Researcher: The target is a DUF1795 domain-containing protein from Pseudomonadota.

Target sequence: MHYLFQEGRLTLPCDKYQDNTVNMLRFPALEGSISITREALSPDIELSDYLAGQLSAIKREIKNAVVKAPTAFRTEQGLTGSEIYCETKQKGISIYQWIAAFHVEDNVLVVTYSQIKPFSNAELAHWRTLRDSFTPHSN

Starting minibinder: MARRRRKIETELVDVTVPKKNPLNLQGPIKLPDGEILFLVLRGDIAYIAKPEGYEVTYTVTENDDGTVTFHFTIDKLED

This is the structural model for those sequences.
């Protein structure tokens, strides 16, 4: 059983595991951060249905969250993704996040850009460039 | 241990998130000196992207409402 990661692949001792991998980048000059996470998602489940369920849970479980409806987009390579804008609060500080989700094989890939200030027009343009640049590995 | 940097300031911060948080909401913490601690909080695990010069530890409380609270201890180290 092969497990692929950034630098290559490993042969695993078994084919059942929980992948808790997180990529995190911190941008000190921008006061922002990117996280990249994965969840298992059957190819038979539409990305929009998955996200509707997640938004329903957010509205139920996170008080005072402001969440906009998901918007579909296409990357430069023609992959369909969905993006979500969210504002939440923690200890009186507003948190501003853009999230892009992609259905890649048997997973949803989630890219979350976070900062503690509202997005400027320039930062929104940067976000759109980032989301549009996603290119899955071809093996 | 002569190589340890001394702790000059300690901040205690609690963060409560849904136990399942696949969109990675509520991650940033603003520190008193203007620096930002970025987090991904998944189940009872915190993944921490911190500024240079900090040490971070935490404990976890699982709440009855389907959320978890992370109790962070954030220590600023001497330069």

Modeller: Every structure and binding effect here is a computed prediction, not a measurement.

Researcher: The first round tries L23->F and L25->I in a binder loop. True or false: they weaken binding.

Modeller: True, predicted binding weakens. L23 rests against the target's I58, I99 and V110, and L25 against its I58, I62 and C86. The variant cannot be placed reliably, so a poor fit to this hydrophobic patch is only a guess. The starting design remains the template, our running best.

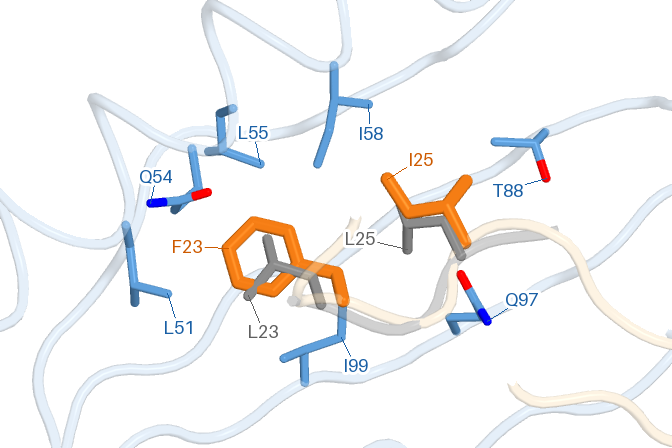
L23->F and L25->I near target I58 and I99, with old side chains gray, new ones orange and target residues blue. These views use one predicted model apiece and draw its polar contacts as dashes; the text follows the consensus of the predictions, so the two can differ.

Researcher: How do G27->Y in strand 2 and L39->F in strand 3 change binding?

Modeller: They boost predicted binding greatly, and both enter the template. Where glycine only grazed the target, Y27 lies against its Q90. Position 39 hardly reaches target M24 either way. That suggests tyrosine's added surface matters more, but neither mutation is isolated, and binder D14 also gains a backbone hydrogen bond to target K91.

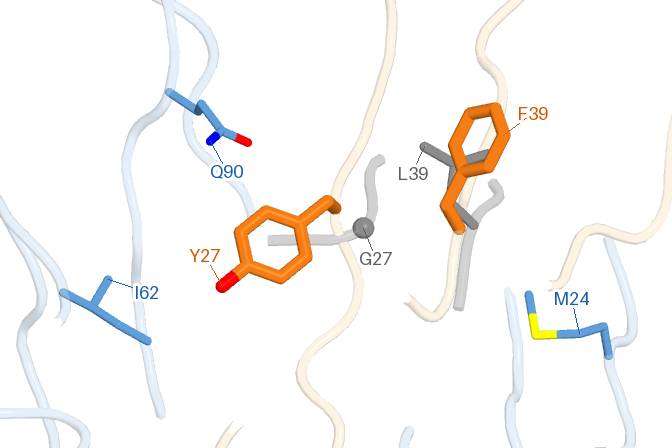
G27->Y and L39->F with target M24, I62 and Q90.

Researcher: What is the impact of L23->A and L25->I in the loop?

Modeller: Computed binding strength decreases, so the template stays. Alanine gives up L23's contacts with target Q54, I58, I84 and I99, while I25 keeps target I58 but loses C86. The loop probably buries less hydrophobic surface.

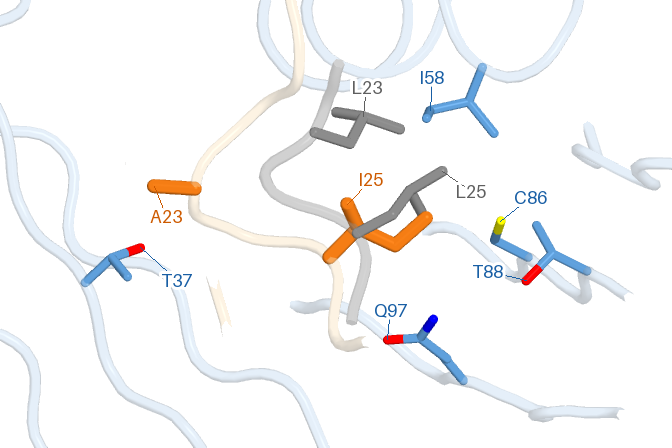
L23->A and L25->I near target T37, I58 and C86, with the old binder overlaid on the new pose.

Researcher: Would I regret ordering E35->I with V40->R, both in strand 3?

Modeller: Probably; modelled binding gets far worse. Isoleucine cannot keep E35's salt bridge to target R26. R40 still meets target V22 and M24 and adds T37, but brings charge to a largely nonpolar spot. Either could be costly.

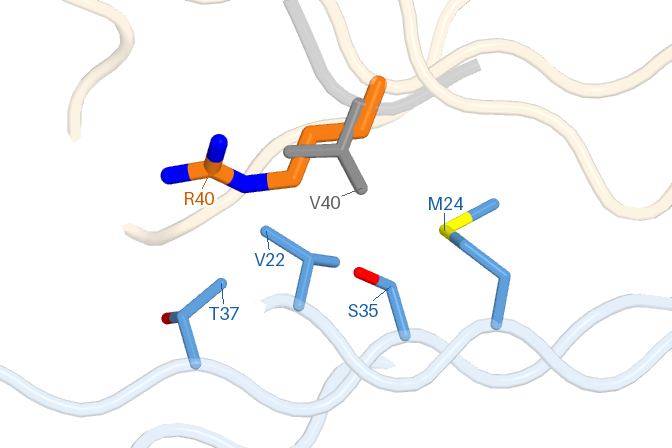
V40->R with target V22, M24 and T37.

Researcher: True or false: Y27->N with V40->S makes a weaker binder.

Modeller: True, it is predicted to be much weaker. N27 hydrogen-bonds to target Q90 in place of the ring's packing, and S40 keeps target M24 but loses V22. Small polar groups seem poor substitutes for the lost packing.

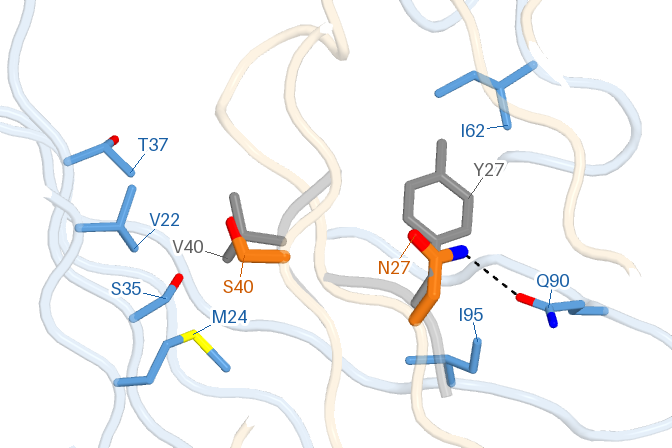
Y27->N and V40->S with target V22, M24 and Q90.

Researcher: Briefly, what do the loop mutations P22->L and L23->Q do?

Modeller: They erode predicted binding. L22 retains proline's contacts with target A57 and I58, but Q23 leaves the hydrophobic patch and only skims target T37, E39 and Q54. Losing proline's rigidity may also count.

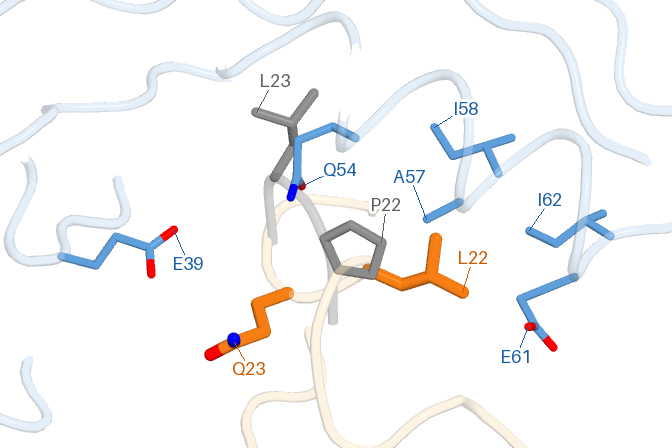
P22->L and L23->Q near target Q54, A57 and I58, with the old binder overlaid on the new pose.

Researcher: Identify the impact of Q26->A in the loop and A49->Q in strand 4.

Modeller: Expected binding strength falls sharply. A26 keeps the backbone hydrogen bond to target Q97 but loses glutamine's bonds to target S33 and S35. Q49 merely brushes target M24 and R26, where alanine sat closely. Both losses plausibly contribute.

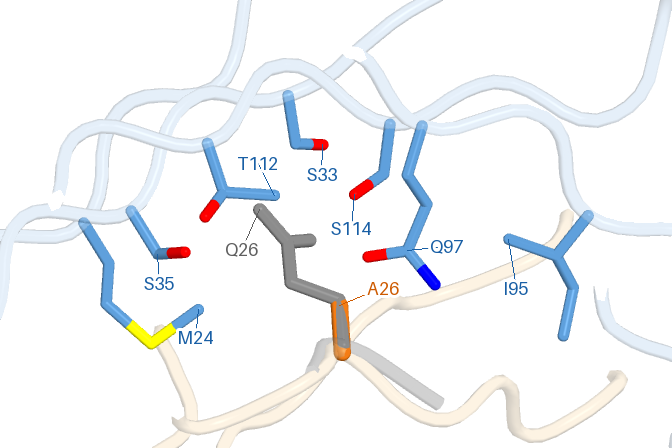
Q26->A with target S33, S35 and Q97.

Researcher: Is P28->T in strand 2 with R42->L in strand 3 an order I'd regret?

Modeller: Probably; computed binding is far worse. T28 keeps target I95 and trades I93 for I116. L42 loses arginine's hydrogen bond to the target's R38 backbone and most of its contact with V22. Arginine's reach may matter, though this round cannot separate the mutations.

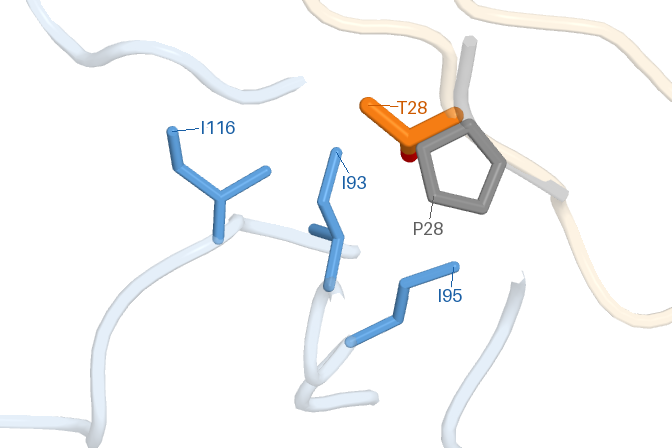
P28->T with target I93, I95 and I116.

Researcher: True or false: N24->Q in the loop plus F38->Y in strand 3 weakens binding.

Modeller: True, and by a large predicted margin. The longer Q24 still touches target T37 but no longer hydrogen-bonds to it. Y38 keeps most of phenylalanine's packing and adds a bond to the target's E31 backbone. I suspect the misplaced amide, without proof.

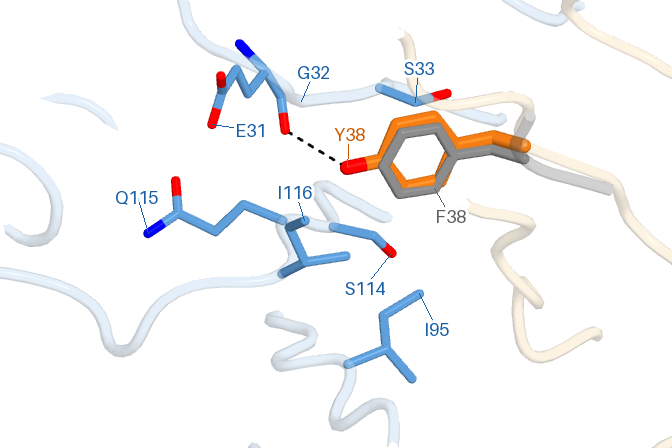
F38->Y with target E31, G32 and S33.

Researcher: How does binding change with F38->Y and, in strand 4, Y47->F?

Modeller: It erodes in the prediction. Y38 adds hydrogen bonds to the target backbone at E31 and I116, and F47 touches target V22 as tyrosine did. These contacts don't explain the decline.

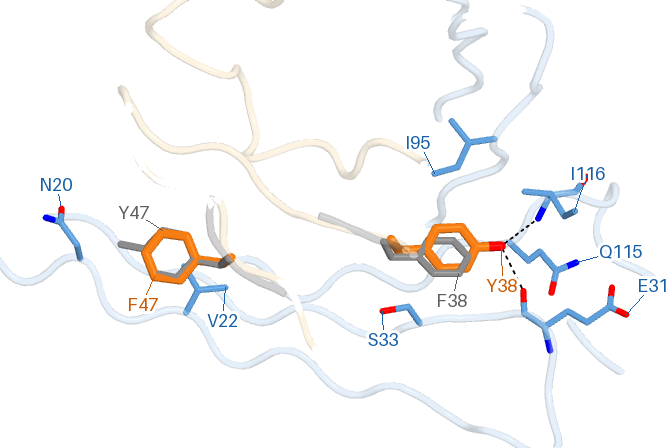
F38->Y and Y47->F with target V22, E31 and I116.

Researcher: What impact do Q26->L and P51->A, both in loops, have?

Modeller: Modelled binding strength decreases steeply. L26 fits against target M24, S35, T112 and S114, but its side chain cannot hydrogen-bond to serines. A51 loses proline's contact with target R26. Both replacements of Q26 suggest its polar bonds matter, though each comes with another mutation.

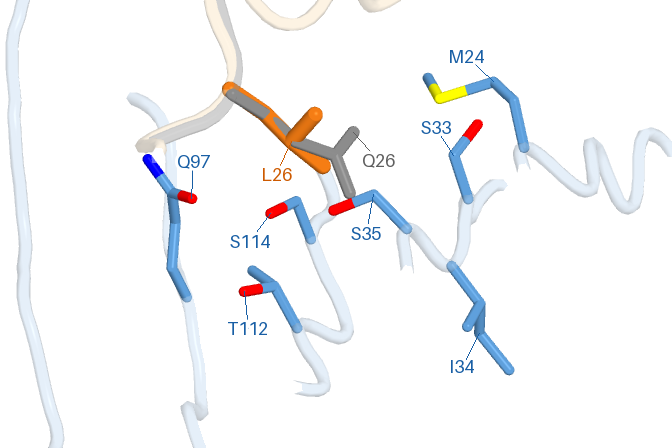
Q26->L with target S33, S35 and S114.

Researcher: Would I regret V15->I in strand 1 together with P28->V?

Modeller: No, predicted binding improves, and both join the template. Position 15 still only grazes target Q90. V28 keeps target I95, trades I93 for I116 and makes a backbone hydrogen bond to Q90. Binder Q26 also gains a bond to target S114, and binder I36 a backbone bond to target R26. These bonds may explain the gain, but neither mutation is tested alone.

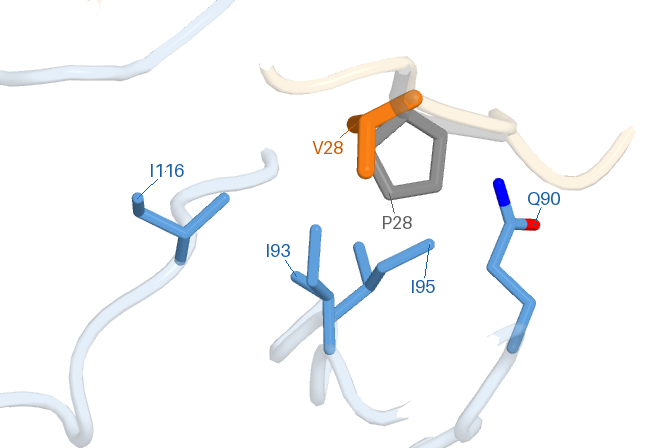
P28->V with target Q90, I95 and I116.

Researcher: True or false: I36->V with F38->Y, both in strand 3, weakens binding.

Modeller: False; computed binding barely shifts, and the template stays. V36 keeps target I116 but loses E31 and the backbone bond to R26. Y38 moves toward target I116 and hydrogen-bonds to its backbone, perhaps compensating.

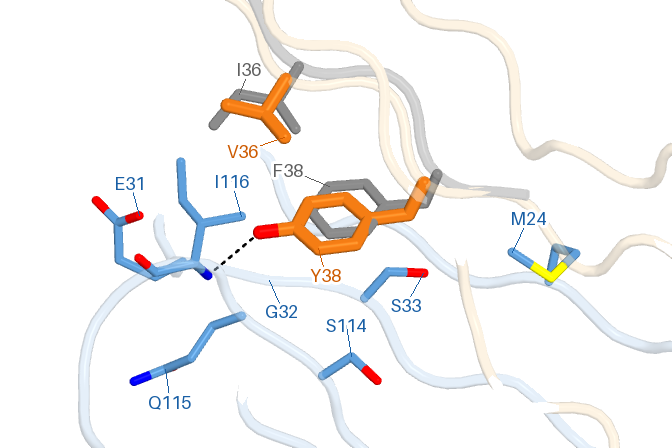
I36->V and F38->Y with target E31, S114 and I116.

Researcher: What do P18->E in strand 1 and Y27->E do?

Modeller: They severely erode predicted binding. P18 rests on target E61 and I62, while Y27 touches the target only lightly in this template. The variant has no trustworthy placement, so repulsion between binder E18 and target E61 is conjecture.

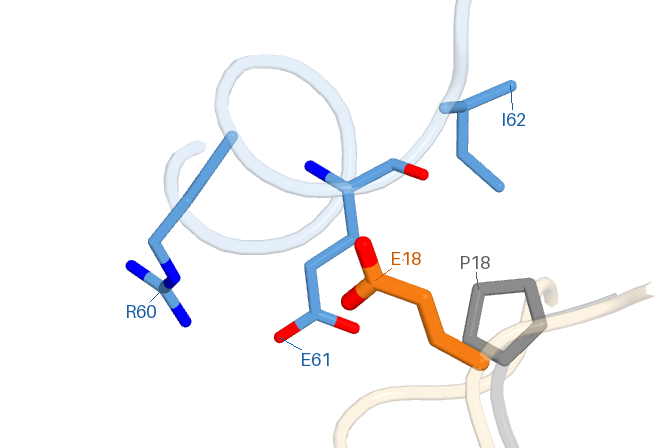
P18->E near target R60, E61 and I62, with the variant overlaid on the earlier pose.

Researcher: Identify the impact of F38->Y with I45->E in strand 4.

Modeller: Predicted binding strength is essentially unaffected, and neither is kept. Position 45 has no lasting target contact in either form. Y38 stays against target R26, G32 and S33 and adds bonds to the E31 and G32 backbone, with no evident net benefit.

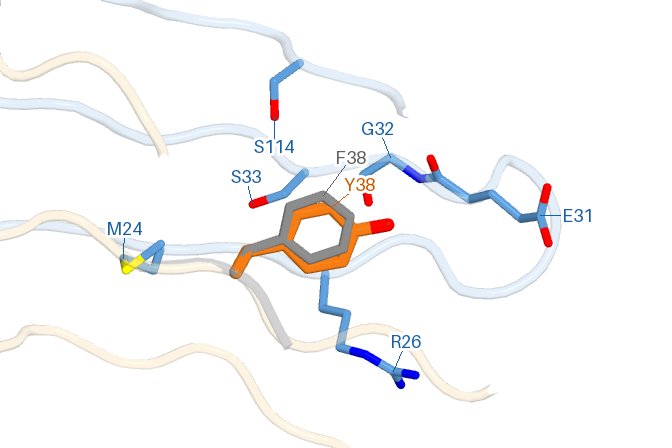
F38->Y with target R26, E31 and G32.

Researcher: Would I regret ordering E35->Y with V40->Y?

Modeller: Probably; expected binding gets much worse. Y35 forfeits the salt bridge to target R26, and Y40 keeps target V22 but swaps M24 for T37. Binder A49 and P51 also lose target R26, suggesting that the added bulk disturbs the sheet's fit.

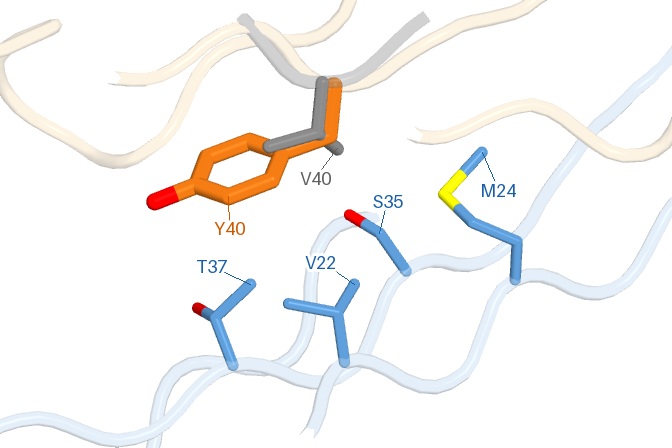
V40->Y with target V22, M24 and T37.

Researcher: Which design comes out best overall?

Modeller: The template carrying V15->I, G27->Y, P28->V and L39->F. It is predicted to bind far better than the start, with a confidently modelled interface.

Final sequence: MARRRRKIETELVDITVPKKNPLNLQYVIKLPDGEILFFVLRGDIAYIAKPEGYEVTYTVTENDDGTVTFHFTIDKLED

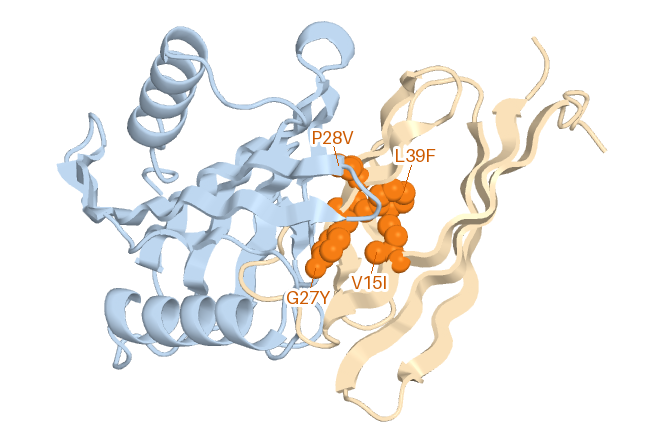
The final complex, with the target pale blue, the binder pale orange and side chains that differ from the start as orange spheres.

Researcher: What does this target want from a binder?

Modeller: The predictions favor a loop combining hydrophobic packing with well-placed amides. Binder P22, L23 and L25 cover the patch around target I58, N24 hydrogen-bonds to target T37, and Q26 to target S33, S35 and S114. Nearby, they favor keeping P18 against target E61, along with Y27 and a compact hydrophobic V28 against target I95 and I116.

Across the binder's sheet, they favor acidic E35 opposite target R26, an aromatic ring at 38, modest nonpolar side chains at 40 and 49 against target M24, and R42 reaching the target backbone.

They disfavor shrinking L23 or making it polar, removing Q26's amide or E35's charge, and putting bulky or polar residues at 40. Extra hydrogen bonds from tyrosine at 38 bring no predicted gain in any pairing tried. Because the mutations all come in pairs, each single-position preference remains an inference.